# Fitting a minibinder to a Methanobrevibacter protein adenylyltransferase

A tyrosine juts from a helix of this Methanobrevibacter protein adenylyltransferase, with greasy side chains and acidic ones for neighbors. Here, a 79-residue minibinder is reshaped against that surface. All structures and outcomes below are computed, so they are plausible predictions that no experiment has checked.

Target sequence: MNRKEIAIDFANSLNHPEIEKIILFGSVARGDDTEDSDIDVIIFVANERDEFKINDDVYTKVMDIVCNNMEYISAKIININHYNKYKHNAFYSNVDKEGVILA

Starting binder: DEEEFLELAEEAARKAKNPRTRKRVLRPFFSFEEDIRRYFDPNDPDDIELREYFDRQAEKRRRLLFRALRATLRRLRRR

Here is the predicted structure of the unmutated complex.
Amino acid sequence: MNRKEIAIDFANSLNHPEIEKIILFGSVARGDDTEDSDIDVIIFVANERDEFKINDDVYTKVMDIVCNNMEYISAKIININHYNKYKHNAFYSNVDKEGVILA
Amino acid sequence: DEEEFLELAEEAARKAKNPRTRKRVLRPFFSFEEDIRRYFDPNDPDDIELREYFDRQAEKRRRLLFRALRATLRRLRRR
Repeated sequence: MNRKEIAIDFANSLNHPEIEKIILFGSVARGDDTEDSDIDVIIFVANERDEFKINDDVYTKVMDIVCNNMEYISAKIININHYNKYKHNAFYSNVDKEGVILA
Repeated sequence: DEEEFLELAEEAARKAKNPRTRKRVLRPFFSFEEDIRRYFDPNDPDDIELREYFDRQAEKRRRLLFRALRATLRRLRRR
């Protein structure tokens, strides 16, 4: 299973109403990933306090993927309001530019 | 503690029958995200807030990964 397929399956496994959007970014999204690359994913939640509702499920699945696929999803759970406030900053701009919406 | 995390991750890799992944798994847990760093601009006044935010998120993520790793090891030990 290739890295994009792993990321898609990971995103589709997250059945949480608190999640607004899931984006693949970084070298895998650009297509220039190497053997040492991580799979970079952002999970946007509507409210900062909703992070606790999904945290354990997200990182259990991250560890399952390490054990089963030998890949590390660097999953970042981000408040969508923080993203909207700073979305013109270089980091978020590049996520918007190169990112692939997974869910 | 970093040494404890490394030992737990190595045990998980052995039980998953893939010893080559244990070092790869550990590298990102103990440093600021390298892909994120290349986008930071020290001349951007919002950059400090973004770095502080992501540092806090990384610390939370590290704790959650330890918890997830321990849970995974309990499952693998029972088989």

That tyrosine is the target's Tyr59. Each design changes binder residues in the template, meaning the best design so far, and its changes carry forward only if it becomes the new template.

## 1. E33Q and K60S

Q: The binder's loop residue Glu33 and helix 4 residue Lys60 form salt bridges with target Lys76 and Glu51, respectively. What do E33Q and K60S do?

A: Predicted binding is weaker. Neither neutral replacement keeps a steady contact, so the lost charge pairing is a likely cause.

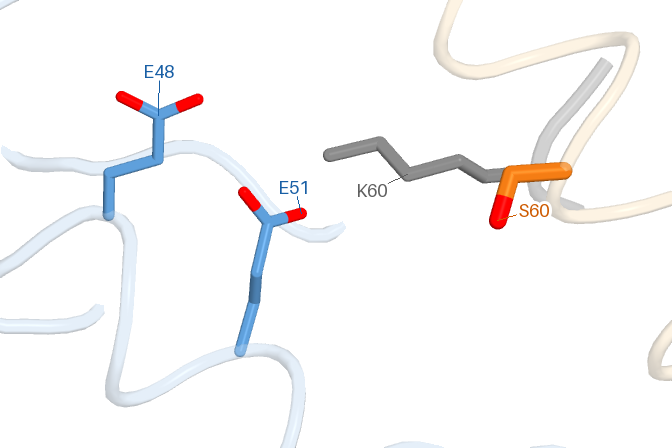
K60S near target Glu48 and Glu51, with the old side chain gray, the new one orange and target residues blue. These views use one predicted model apiece and draw its polar contacts as dashes; the text goes by what most predictions agree on, which may be fewer bonds.

## 2. L65S and R67Q

Q: On helix 4, Leu65 rests against target Tyr59, and Arg67 pairs with target Asp56. What follows from L65S and R67Q?

A: Computed binding goes down sharply. Serine only grazes Tyr59, and glutamine loses the salt bridge. Both greasy packing and charge matching may matter here.

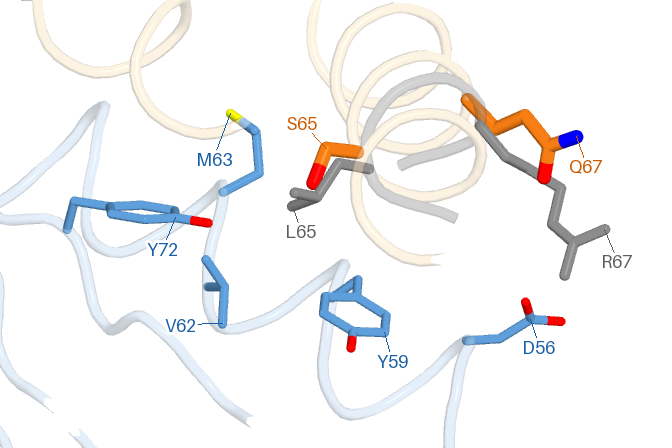
L65S and R67Q beside target Asp56, Tyr59 and Met63.

## 3. I36W and Y53M

Q: Ile36 on helix 3 touches target Lys76 and Phe91. Tyr53 on helix 4 meets target Ile78 and His82 and hydrogen-bonds to Asn79's backbone. How do I36W and Y53M fare?

A: They are predicted to destabilize the complex greatly. Tryptophan trades Phe91 for target Phe25, methionine merely brushes target Ile77, and the binder shifts. Added bulk and a lost hydrogen bond could each contribute.

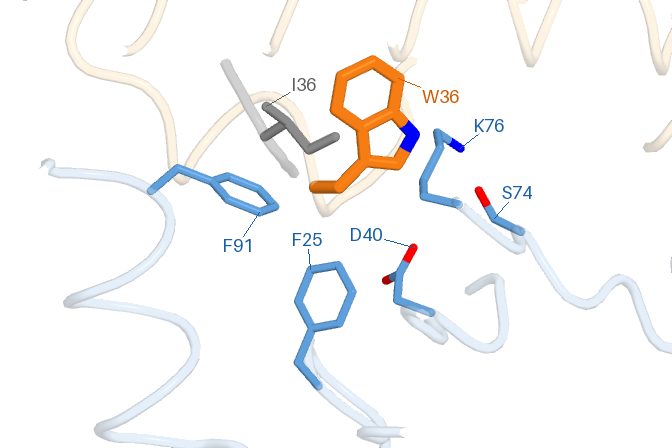
I36W among target Phe25, Lys76 and Phe91.

## 4. R24H, L50P and L64A

Q: Arg24 on helix 2 bonds to target Glu71 and the backbones of Glu35 and Met70. On helix 4, Leu50 touches target Tyr86 and Asn89, and Leu64 target Asn55 and Tyr59. What about R24H, L50P and L64A?

A: Predicted binding is about the same. The replacements retain Met70, Tyr86 and Tyr59, respectively. New polar contacts elsewhere may offset the losses.

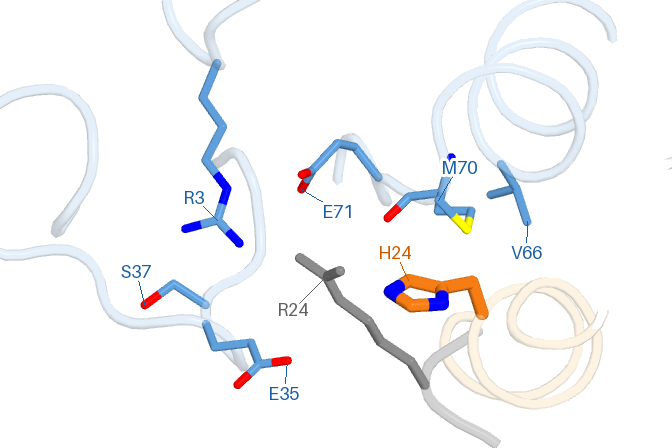
R24H near target Glu35, Met70 and Glu71.

## 5. L50F and A68L

Q: Leu50 lies against target Tyr86 and Asn89, and Ala68, also on helix 4, against target Tyr59 and Met63. What does enlarging them with L50F and A68L do?

A: Computed binding goes down. Phenylalanine reaches target His82, Phe91 and Tyr92, while leucine keeps alanine's partners. Packing on target Val66 and Met70 is lost elsewhere, suggesting that the bulk unsettles the fit.

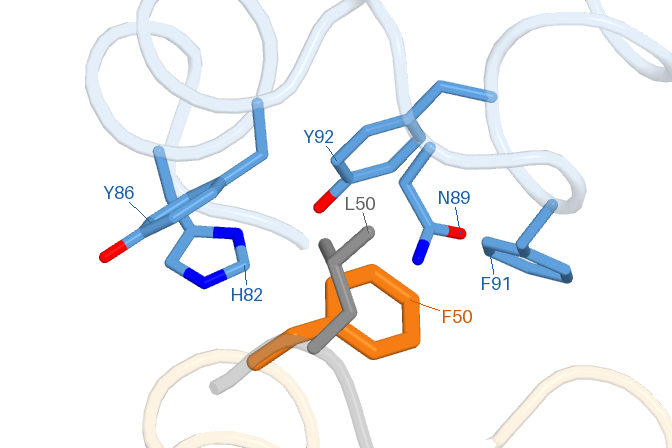
L50F among target His82, Tyr86, Phe91 and Tyr92.

## 6. E33L, D47E and L50Q

Q: Glu33 pairs with target Lys76, Asp47 on helix 4 has no steady partner, and Leu50 meets target Tyr86 and Asn89. What comes of E33L, D47E and L50Q?

A: Computed binding holds level. Glutamine stays against Tyr86 and hydrogen-bonds to Asn89, while the other replacements make no lasting contact. The Lys76 salt bridge looks dispensable.

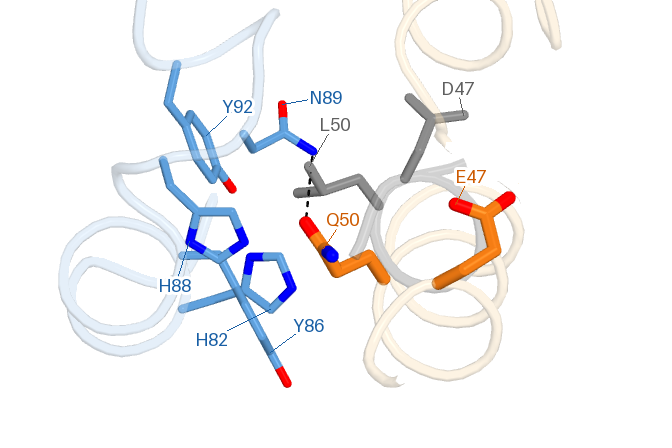
L50Q and D47E near target Tyr86 and Asn89.

## 7. P28A, L50M and A71R

Q: Pro28 on helix 2 touches target Tyr72, Leu50 touches target Tyr86 and Asn89, and Ala71 on helix 4 lacks a steady contact. How do P28A, L50M and A71R fare?

A: They are predicted to stabilize the complex, and this becomes the template. Alanine keeps Tyr72, and flexible methionine adds target His82 and Tyr92. Arginine forms a salt bridge with target Asp56 and a hydrogen bond with Thr60. Longer reach plausibly helps, though no change is isolated.

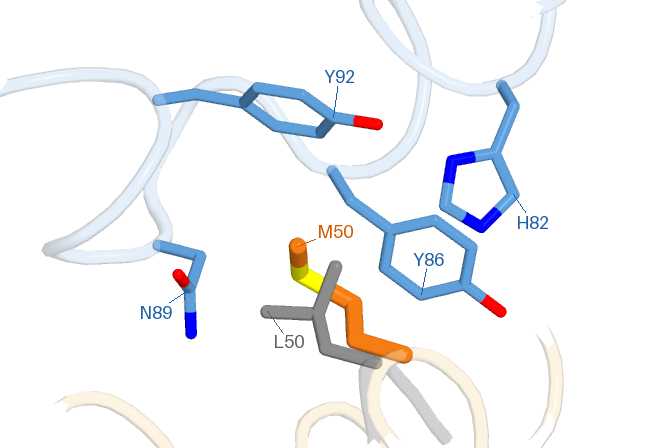
L50M among target His82, Tyr86, Asn89 and Tyr92.

## 8. D46Y and Y53T

Q: On helix 4, Asp46 leans on target Tyr86, while Tyr53 engages target Ile78, Asn79 and His82. What happens with D46Y and Y53T?

A: Predicted binding is weaker. The new tyrosine adds a hydrogen bond to target Lys85's backbone, but threonine keeps only His82. It is probably too short to replace the ring.

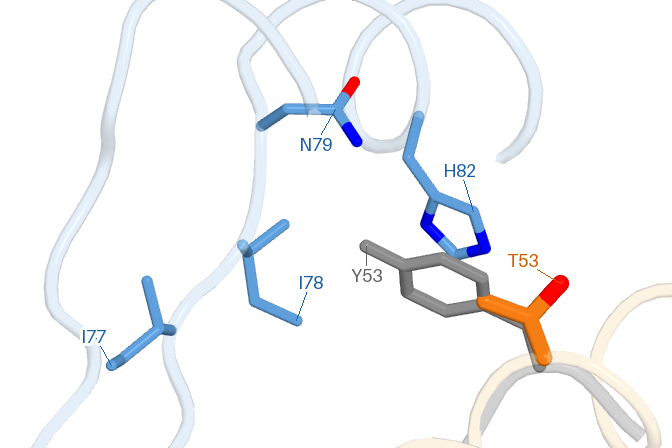
Y53T beside target Ile78, Asn79 and His82.

## 9. T21I, E33Y and E49F

Q: Thr21 on helix 2 skims target Val66, Cys67 and Met70, Glu33 pairs with target Lys76, and Glu49 on helix 4 grazes target Tyr86. What do T21I, E33Y and E49F do?

A: Predicted binding hardly moves. Isoleucine settles against Cys67 and Met70, and phenylalanine against Tyr86, while tyrosine finds no steady partner. Gains and losses may cancel.

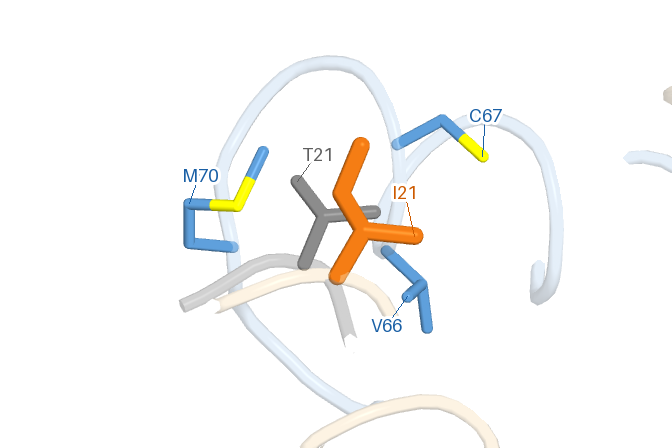
T21I near target Val66, Cys67 and Met70.

## 10. Y39F and L64W

Q: Tyr39 on helix 3 covers target Ala90, Phe91 and Asn94, hydrogen-bonding to the last. Leu64 touches target Asn55 and Tyr59. What about Y39F and L64W?

A: Computed binding is essentially unchanged. Phenylalanine preserves the packing, suggesting that the ring matters more than its hydroxyl. Tryptophan adds target Phe52 and Asp56 without evident net benefit.

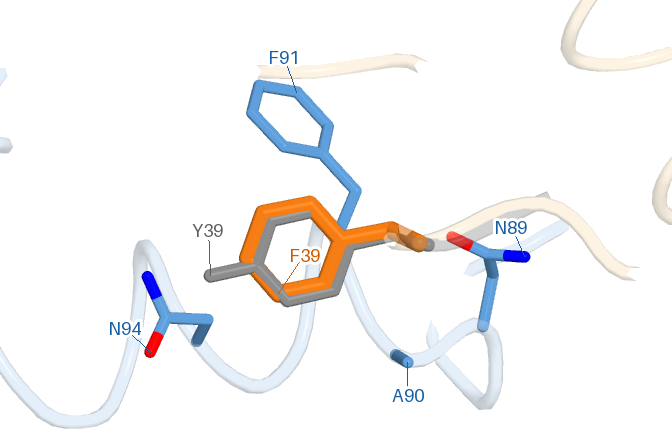
Y39F against target Ala90, Phe91 and Asn94.

## 11. D46N and L65D

Q: Asp46 touches target Tyr86, and Leu65 now sits among target Tyr59, Val62 and Met63. What follows from D46N and L65D?

A: The pair is predicted to destabilize the complex. Asparagine lets go of Tyr86, and aspartate retains only Met63. Placing a charge on this greasy patch is probably costly.

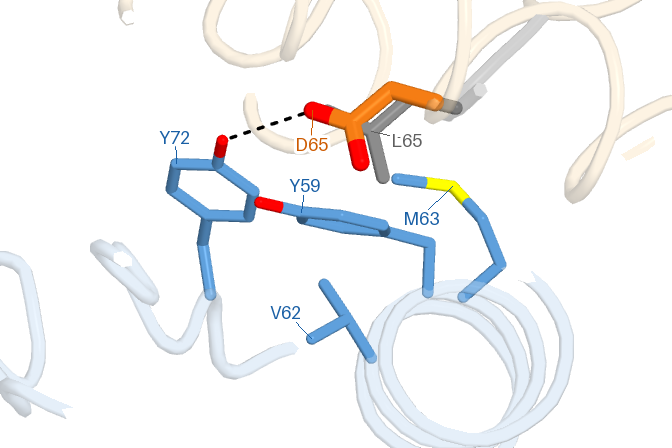
L65D beside target Tyr59, Val62 and Met63.

## 12. A16T and R20E

Q: Ala16 on helix 1 currently has no steady contact. Arg20 on helix 2 pairs with target Glu35 and touches Met70. How do A16T and R20E fare?

A: Computed binding goes up, giving a new template. Threonine meets target Cys67, while glutamate keeps Met70 but loses the salt bridge. The added packing may help; the contacts do not explain any benefit from reversing the charge.

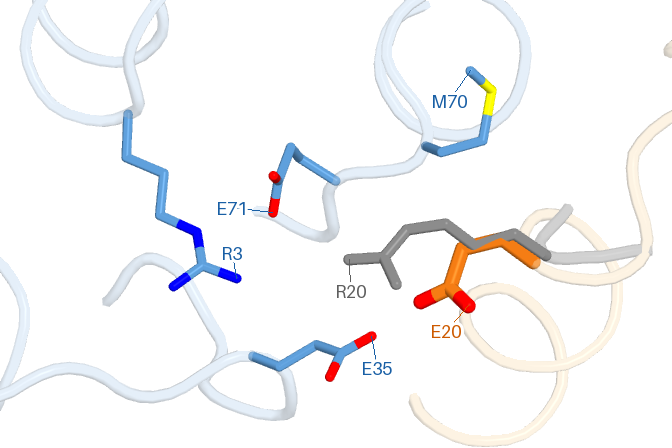
R20E near target Arg3, Glu35 and Met70.

## 13. E20Q, A28K and L65P

Q: Glu20 touches target Met70, Ala28 target Tyr72, and Leu65 target Tyr59, Val62 and Tyr72. What comes of E20Q, A28K and L65P?

A: Predicted binding is far weaker. Lysine gains a salt bridge with target Asp38 and a hydrogen bond to Asp36's backbone, but glutamine and proline lose their contacts. Proline may also distort helix 4, since it cannot donate a backbone hydrogen bond.

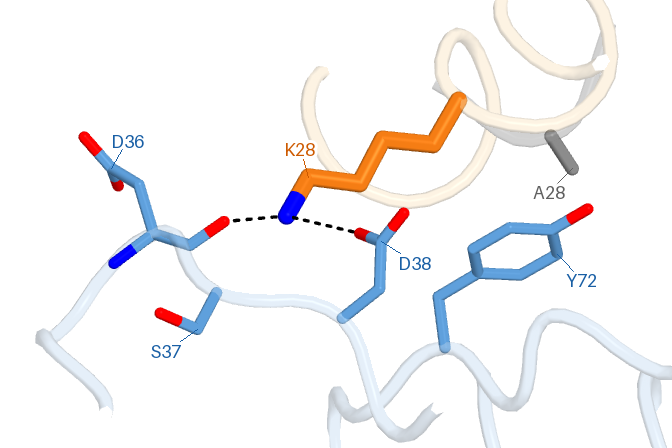
A28K near target Asp36, Asp38 and Tyr72.

## 14. M50F, Y53H and F54Y

Q: Along helix 4, Met50 meets target Tyr86, Asn89 and Tyr92; Tyr53 meets target Ile78, Asn79 and His82; and Phe54 meets target Lys76, Ile78, Phe91 and Tyr92. What do M50F, Y53H and F54Y do?

A: Computed binding goes down. The new phenylalanine nestles among target rings, but histidine keeps only His82 and tyrosine only Lys76. Lost packing around Ile78 is a likely reason.

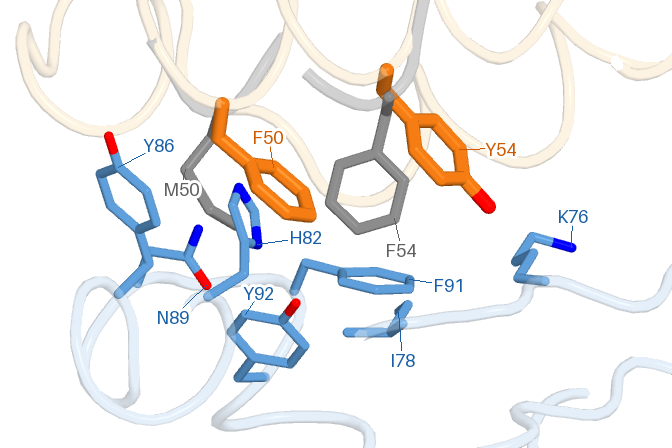
M50F and F54Y among target Lys76, Ile78, Phe91 and Tyr92.

## 15. A12L and D46E

Q: Ala12 on helix 1 has no steady partner, and Asp46 rests on target Tyr86. What happens with A12L and D46E?

A: Predicted binding is much stronger, and this becomes the template. Leucine reaches target Met63, while glutamate keeps Tyr86 and hydrogen-bonds to target Asn89. Both longer side chains seem to close gaps, and either could drive the gain.

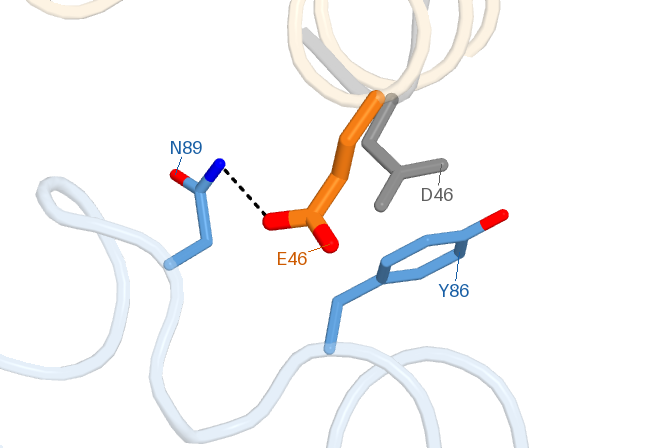
D46E beside target Tyr86 and Asn89.

## 16. V25A, Y39E and R61A

Q: Val25 on helix 2 touches target Met63 and Val66, Tyr39 covers target Ala90, Phe91 and Asn94, and Arg61 on helix 4 meets target Tyr59 and Lys76. What about V25A, Y39E and R61A?

A: They are predicted to destabilize the complex severely. Binder Ala25 only brushes Val66, Glu39 skims Phe91 and Asn94, and Ala61 keeps just Tyr59. Thinner packing across these patches probably explains the drop.

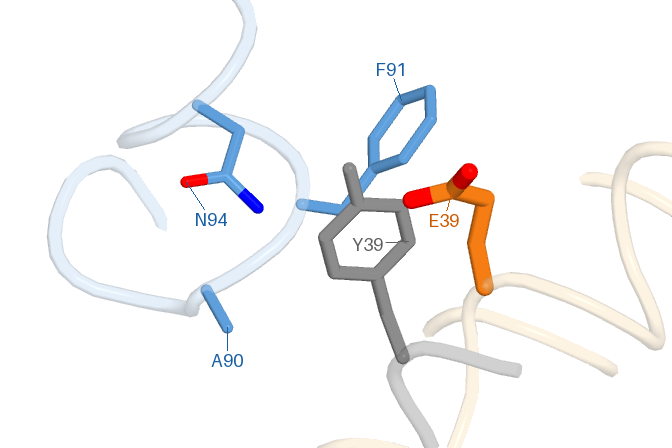
Y39E near target Ala90, Phe91 and Asn94.

## What this target wants

Design 15 is the best overall, carrying A12L, A16T, R20E, P28A, D46E, L50M and A71R. Its predicted binding is far stronger than the starting binder's, and its interface is modelled with confidence.

Final binder: DEEEFLELAEELARKTKNPETRKRVLRAFFSFEEDIRRYFDPNDPEDIEMREYFDRQAEKRRRLLFRALRRTLRRLRRR

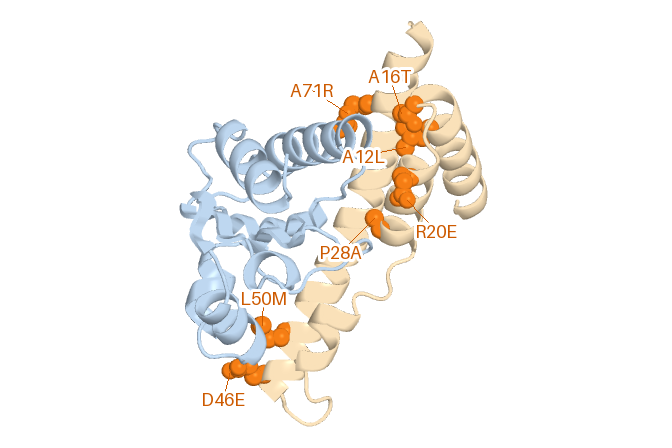
The final complex, with the target pale blue, the binder pale orange and side chains that differ from the start as orange spheres.

Because changes come in groups, lessons about single positions are inferences. The predictions favor rings at binder positions 39, 53 and 54, covering the target surface around Ile78 and Phe91, with Tyr53 also bonding to the target's backbone. Nearby, they favor flexible methionine at 50 and glutamate at 46, facing target Tyr86 and Asn89.

Along the target's Tyr59 helix, they favor nonpolar packing from binder Leu12, Thr16 and Val25, bordered by binder Lys60, Arg67, Arg71 and Arg75 pairing with target Glu51, Asp56 and Asp64. Leucine also looks worth keeping at binder position 65, although it shows no steady contact in the final model.

The predictions argue against polar residues or proline at 65, phenylalanine at 50, tryptophan at 36, and giving up Tyr53 or the ring at 39.